Biochemist: The target is a FaeA/PapI family transcriptional regulator from Escherichia: MWKEENTGADICERILLWMVHQRFQYGKIFLRIQNIASAMNMTAREVREYLDILLLSGAVGCTPFSPGASELWFITESVSDFICSGRADECDL

The starting nanobody, numbered sequentially along its chain, is: QVQLVESGGGLVQAGGSLRLSCAASGFSISYDVMAWYRQAPGKEREWVAAINSNGGDARYADSVKGRFTISRDNAKNTVYLQMNSLKPEDTAVYYCNVFRFRGFLSGEQYWGQGTQVTVSA

Co-folded model of the target and the binder:
């Protein structure tokens, strides 16, 4: 049995983990919203909600802030530090 | 117990304004991302706005940008949605929501019961 009350938070976690994976496995620091949406099997509009939630939580950043410009999303240094403190042997790059 | 209670909904003519409130009890919202969602009859629930823990930054769905303003008063444990230039398309039940993150990779959401907003032409 599943609980609907935690679906948005679960999606946020999935997005963040995928972005962490791109950063540390493939060196992809900056990610386009279209690629994130494709990886999550969601539209860009749908994933934007969760990216904005993650941004407001301090987990990700976005650049540039211009409307209509191609947006690039990235995990923040705080998330990098959090991941590396828990995975020190995996963060020796 | 943990509750979110929305208020301030009602019937308003197009072009009018309403201010919704969401009072939290049983926990402090001071460290949480707060959000508003809405659901019109026969439609999926959609995100409207969200605000960071200290109120310094907010994000909006494209459909409400420039018309709606989310704000918070952490001392009163309350979040607000100021809705201006209302349109019939804004008719929905509006829900308050909290995202409670414990670290970056763990979070919970809690929902209020909703408040009806009806915008007549």
């Amino acid at each position: 049995m599943w609980k609907e009350e935690n679906t948005g938070a679960d999606i946020c976690e999935r997005i963040l983990l995928w972005m962490v994976h791109q950063r540390f496995q493939y060196g992809k620091i900056f990610l386009r919203i279209q690629n994130i949406a494709s990886a999550m099997n969601m539209t860009a509009r749908e994933v934007r909600e969760y990216l904005d939630i993650l941004l407001l939580s301090g987990a990700v950043g976005c650049t540039p802030f211009s409307p209509g410009a191609s947006e690039l999303w990235f995990i923040t240094e705080s998330v990098s530090d959090f991941i590396c403190s828990g995975r020190a042997d995996e963060c020796d790059l | 117990q943990v509750q979110l209670v929305e208020s301030g909904g009602g019937l308003v003519q197009a072009g009018g304004s309403l201010r919704l409130s969401c009072a939290a009890s049983g926990f402090s919202i001071s460290y949480d991302v707060m959000a508003w969602y809405r659901q019109a009859p026969g439609k999926e629930r959609e995100w409207v706005a969200a605000i960071n823990s200290n109120g310094g930054d907010a994000r909006y769905a494209d459909s409400v940008k420039g018309r709606f303003t989310i704000s918070r008063d952490n001392a009163k444990n309350t979040v607000y949605l100021q809705m201006n230039s209302l349109k019939p398309e804004d008719t929905a039940v509006y829900y308050c929501n909290v995202f409670r993150f414990r670290g970056f990779l763990s979070g919970e959401q809690y929902w209020g019961q909703g408040t009806q907003v009806t915008v007549s032409a």

Structural biologist: All structures and binding effects here are predictions from computer models, not measurements.

Biochemist: What do N52W in CDR2 and F99M in CDR3 do to the nanobody?

Structural biologist: The variant ranks far worse than the starting design. N52 originally lies against target L56, and F99 covers target G8, A9 and I53. Tryptophan adds bulk and methionine removes a flat ring, but the variant cannot be placed reliably, so the cause is unclear.

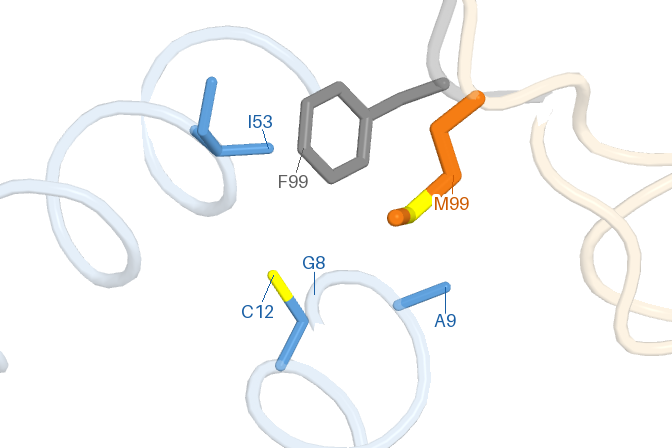
F99M, overlaid on the earlier pose near G8, A9, C12 and I53, with the old side chain gray, the new one orange and target residues blue. Each close-up shows one of several predicted models, with close polar atoms joined by dashes; the text goes by what most predictions agree on, which may be fewer bonds.

Biochemist: How about R59V with F104Y?

Structural biologist: Predicted binding is much weaker. R59 in CDR2 reaches target D52, L55 and L56, while F104 in CDR3 sits among target A59, S78, V79 and F82. Valine gives up length and charge, and tyrosine adds a hydroxyl. No dependable binding geometry emerges to show which matters.

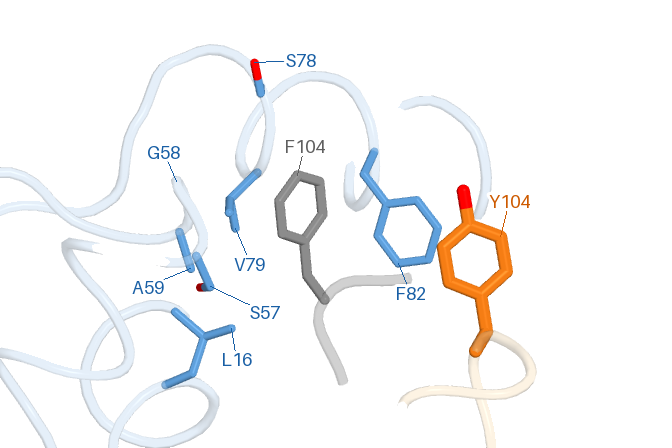
F104Y on the earlier pose, near target A59, S78, V79 and F82.

Biochemist: And I51P with L105F?

Structural biologist: That pair is predicted to be strongly deleterious, leaving the complex uncertain. I51 in CDR2 only grazes target L56, whereas L105 in CDR3 meets hydrophobic target L16, L17 and F82. Proline could disturb the nanobody's backbone, or the larger ring could fit poorly.

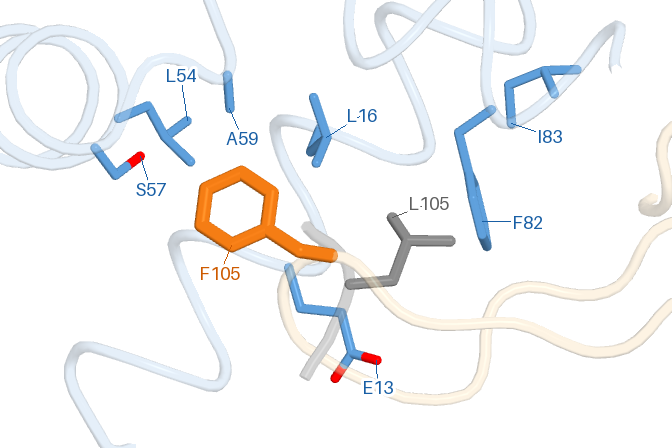
L105F with target E13, L16, F82 and I83.

Biochemist: What happens with F99I and L105H?

Structural biologist: This ranks far worse. I99 keeps target G8 and A9 but loses I53. H105 leaves the hydrophobic patch and merely brushes target E13, which binder S106 now contacts and hydrogen bonds to. That bond seems poor compensation for the lost nonpolar packing.

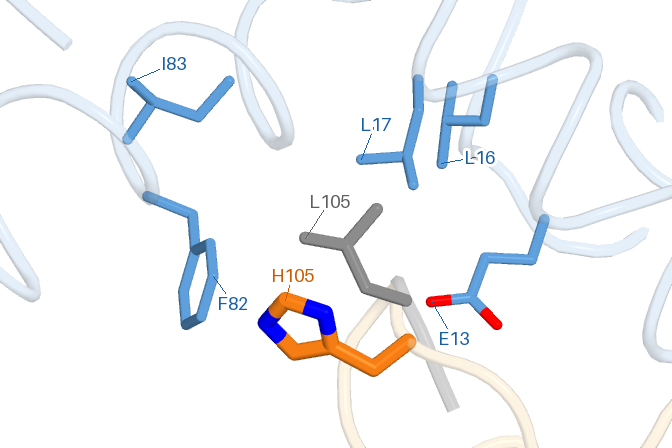
L105H with target E13, L16, L17 and F82.

Biochemist: What about A58T in CDR2 with F104W?

Structural biologist: Predicted binding is weaker. Binder position 58 skims target L56 either way. W104 keeps the phenylalanine's partners and adds target G58, and binder Q113 gains target M1, but binder L105 loses target F82. The bigger ring may displace its neighbour, though the threonine could also contribute.

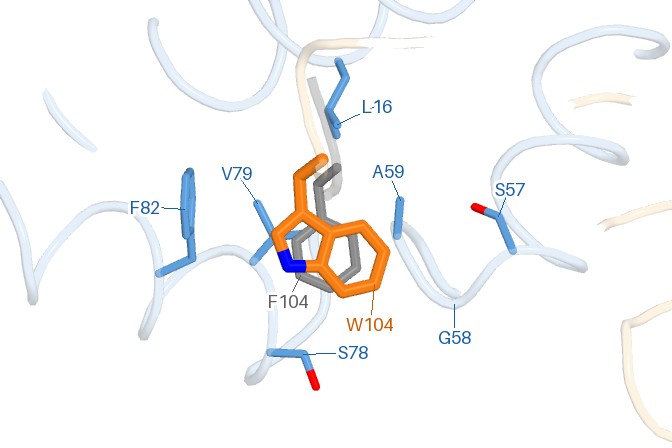
F104W among target G58, A59, S78, V79 and F82.

Biochemist: And F99L with G107Y, both in CDR3?

Structural biologist: The predicted effect is strongly negative, with no trustworthy placement. Leucine removes the ring over target G8, A9 and I53. G107 hardly reaches target A9, but glycine may allow a loop shape that tyrosine cannot.

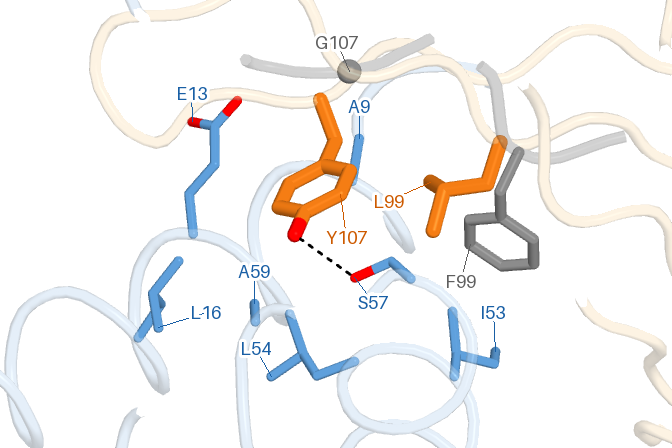
G107Y and F99L with target A9, E13, L16 and I53.

Biochemist: How do L105E and E108R in CDR3 fare?

Structural biologist: They rank far worse, and their contacts cannot be assigned. Glutamate would bring a charge to target L16, L17 and F82, a plausible penalty. E108 is only marginally near target N6 and A9, but reversing its charge may matter too.

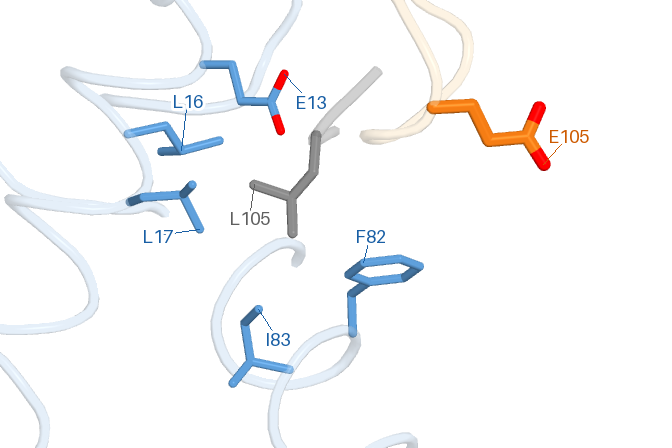
L105E on the earlier pose, beside target L16, L17 and F82.

Biochemist: What of I51Y with Q109F?

Structural biologist: Predicted binding is far weaker, and the docking is unresolved. I51 has little target contact, but Q109 in CDR3 hydrogen bonds to the backbone of target G8 and A9, and through its own backbone to target N6. Phenylalanine cannot supply those side-chain bonds, while tyrosine at 51 might strain the fold.

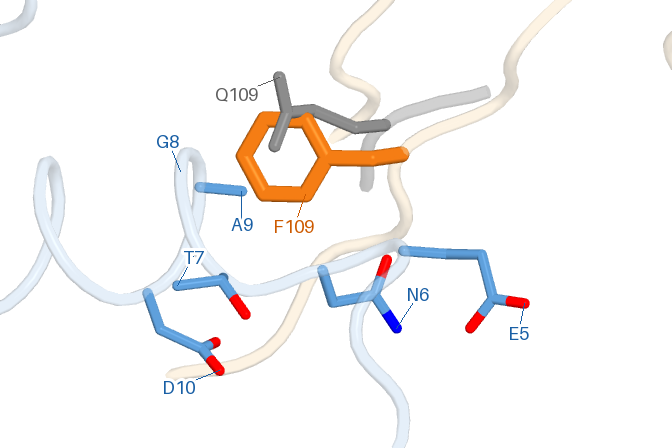
Q109F on the earlier pose, near target N6, G8 and A9.

Biochemist: And L105F with Y110W in CDR3?

Structural biologist: This variant ranks better and becomes the best design so far. F105 retains target L16, L17 and F82 and extends to V20 and I83, apparently filling more of the hydrophobic patch. Y110 has no consistent partner, whereas W110 meets target M1, W2 and K3. Binder V2, L4 and F27 also gain target M1, though Q109 loses its packing against target G8. Either swap could drive the gain, and I51P now looks the likelier problem in the earlier L105F pair.

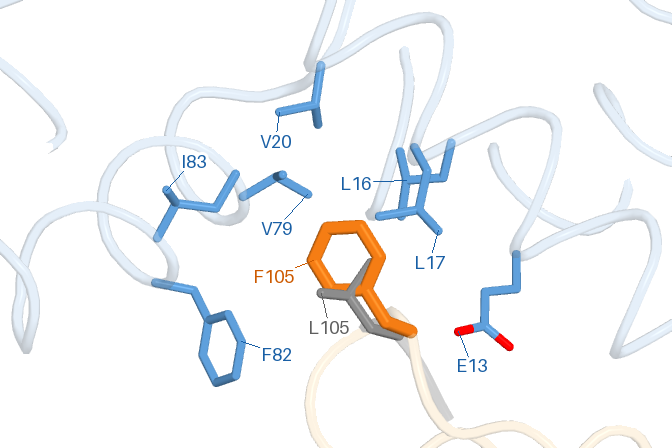
L105F among target L16, L17, V20, F82 and I83.

Biochemist: Building on that design, what do R59S and F104G do?

Structural biologist: The effect is predicted to be strongly negative. Serine cannot reproduce R59's salt bridge to target D52 or its long reach over L55 and L56. Glycine removes the ring beside target V79 and F82. Both losses could matter, but the model finds no convincing arrangement.

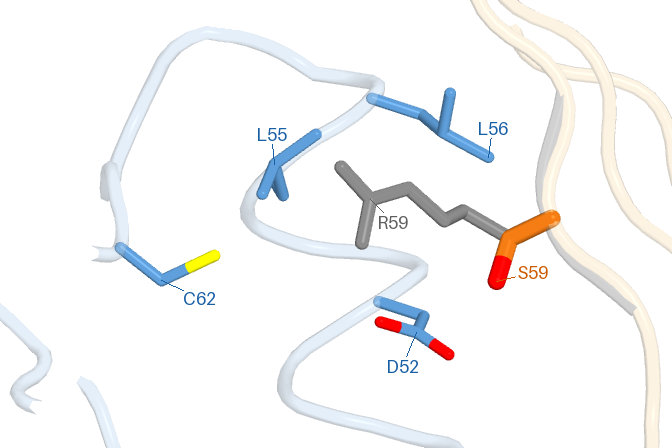
R59S on the earlier pose, near target D52, L55 and L56.

Biochemist: What about V33I in CDR1 with G103P in CDR3?

Structural biologist: It ranks far below the best design so far. I33 adds target I53 to valine's L56 and S57, and P103 meets target L16 where glycine grazed F82. Binder F101 trades target I53 and S57 for A9 and E13, binder F99 gains target C12, and binder F104 loses target A59. CDR3 appears to shift unfavorably, perhaps from proline's rigidity or crowding by isoleucine.

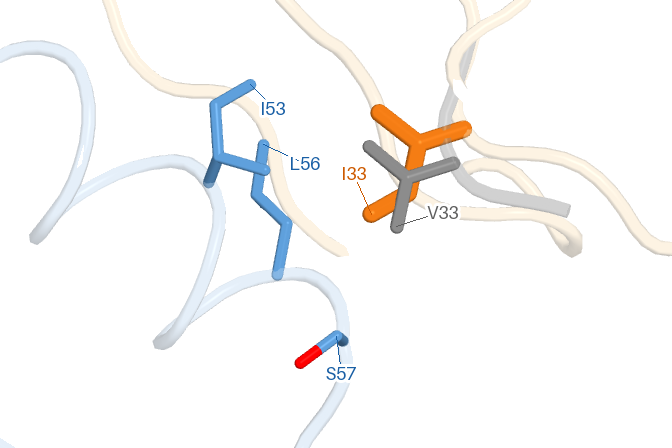
V33I beside target I53, L56 and S57.

Biochemist: And F104Y with W110I?

Structural biologist: Together they are predicted to be neutral, so neither is kept. Y104 holds the same partners as phenylalanine. I110 lets go of the target's N-terminus, and binder V2, L4 and F27 lose target M1, while Q109 regains contacts with target N6, G8 and A9. This suggests the N-terminal contacts are replaceable, and that R59V was the main problem in the earlier F104Y pair.

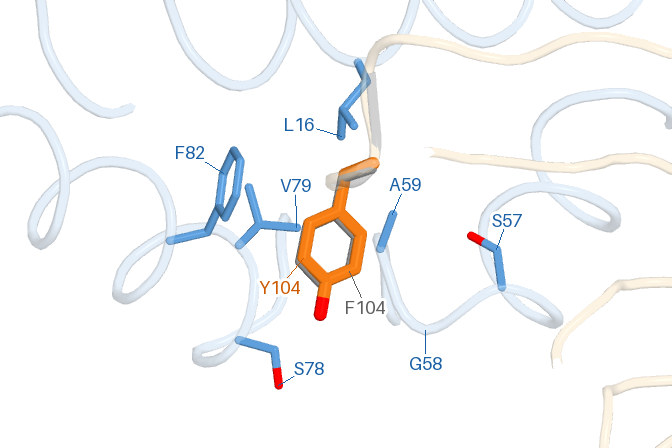
F104Y among target A59, S78, V79 and F82.

Biochemist: How about F101E and F104M in CDR3?

Structural biologist: Predicted binding is much weaker, with no credible complex to inspect. F101 normally rests on target C12, I53 and S57, an uncharged surface that probably suits glutamate poorly. Methionine keeps position 104 hydrophobic but removes a second ring.

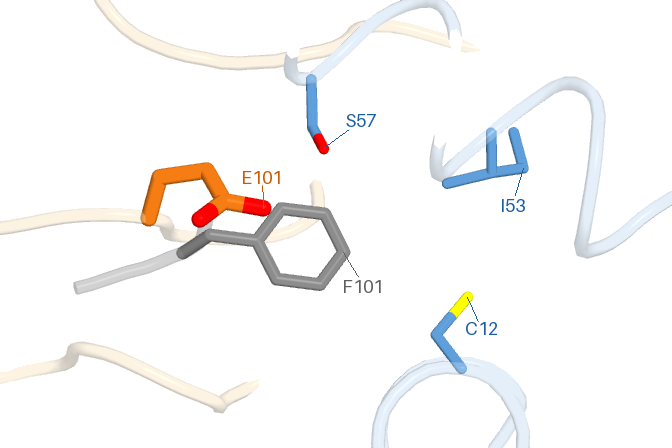
F101E on the earlier pose, near target C12, I53 and S57.

Biochemist: What follows from F99R with F105I?

Structural biologist: The variant ranks far worse. R99 forms a salt bridge with target D10 and contacts C12 and I53, but leaves G8 and A9. I105 abandons the hydrophobic patch for target E13, and binder V2, L4 and F27 lose target M1. The new charge pair apparently cannot offset so much lost packing.

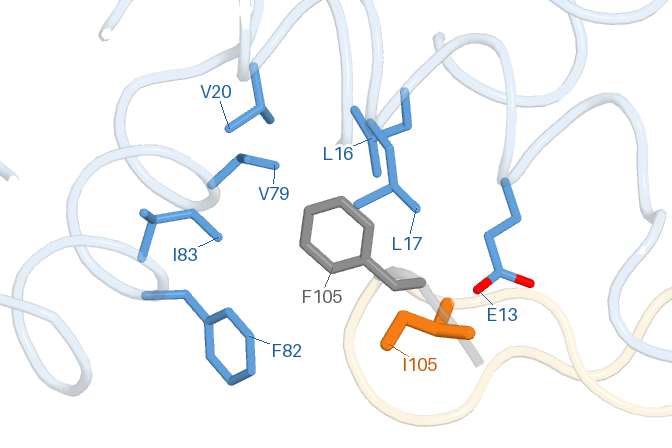
F105I with target E13, L16, L17, V20, F82 and I83.

Biochemist: And D57W in CDR2 with F104V?

Structural biologist: These swaps are predicted to be highly deleterious. D57 lies against target L56, where tryptophan may be too bulky, and valine may be too short to span target A59, S78, V79 and F82. With the placement uncertain, both explanations are tentative.

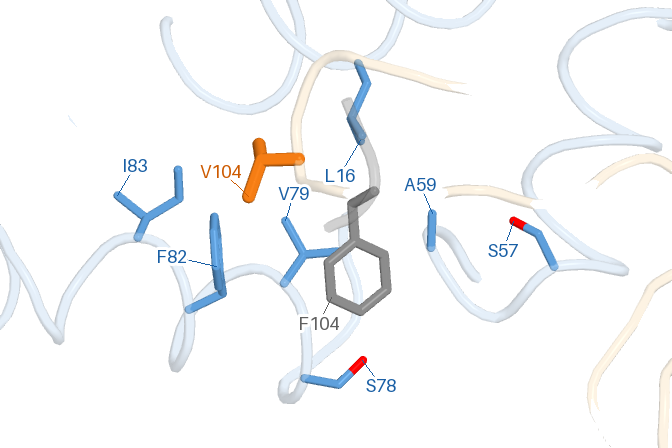
F104V with target A59, S78, V79 and F82.

Biochemist: What do F27L in CDR1 and E108K do?

Structural biologist: Predicted binding is stronger, and both are kept. L27 loses phenylalanine's contact with target M1, as do binder V2, L4 and W110. K108 gives up glutamate's salt bridge to target K3 and only skirts N6 and A9. Meanwhile, framework R45 gains a salt bridge to target E5, binder F104 reaches target G58, and Q109 restores its backbone bond to target N6. The target's N-terminus may settle more favorably, but the swapped residues' own contacts do not explain the gain.

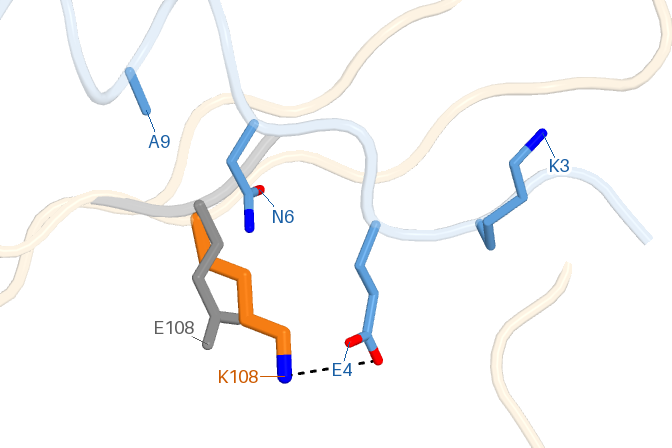
E108K near target K3, E4, N6 and A9.

Biochemist: Which design is best overall?

Structural biologist: That one, carrying F27L, L105F, E108K and Y110W. It ranks far better than the start, with a confidently modelled interface: QVQLVESGGGLVQAGGSLRLSCAASGLSISYDVMAWYRQAPGKEREWVAAINSNGGDARYADSVKGRFTISRDNAKNTVYLQMNSLKPEDTAVYYCNVFRFRGFFSGKQWWGQGTQVTVSA

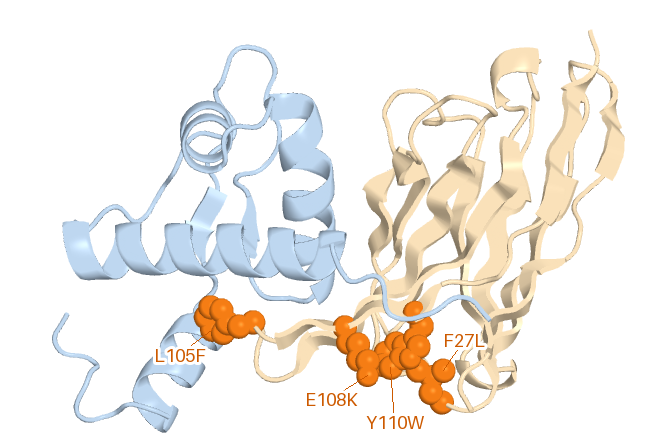
The final complex, with the target pale blue, the nanobody pale orange and side chains that differ from the start as orange spheres.

Biochemist: So what does this target want from a binder?

Structural biologist: The predictions favor aromatic CDR3 side chains on its helices: F99 over target G8, A9 and I53, F101 against C12, I53 and S57, and F105 across L16, L17, V20, F82 and I83. Position 104, beside target V79 and F82, appears to suit phenylalanine or tyrosine.

Around that core, they favor keeping binder V33, N52, D57 and the long, positive R59 around target L56, with R59 also reaching acidic D52. Polar partners complete the interface: binder Q109 for the target backbone at G8 and A9, and framework Y37 and R45 for target E49 and E5.

They disfavor pairs that put charged, polar or smaller side chains in the aromatic core, shorten R59, introduce proline at 51 or 103, or add bulky rings at 52 or 57. Since every swap comes paired, these individual preferences remain inferences.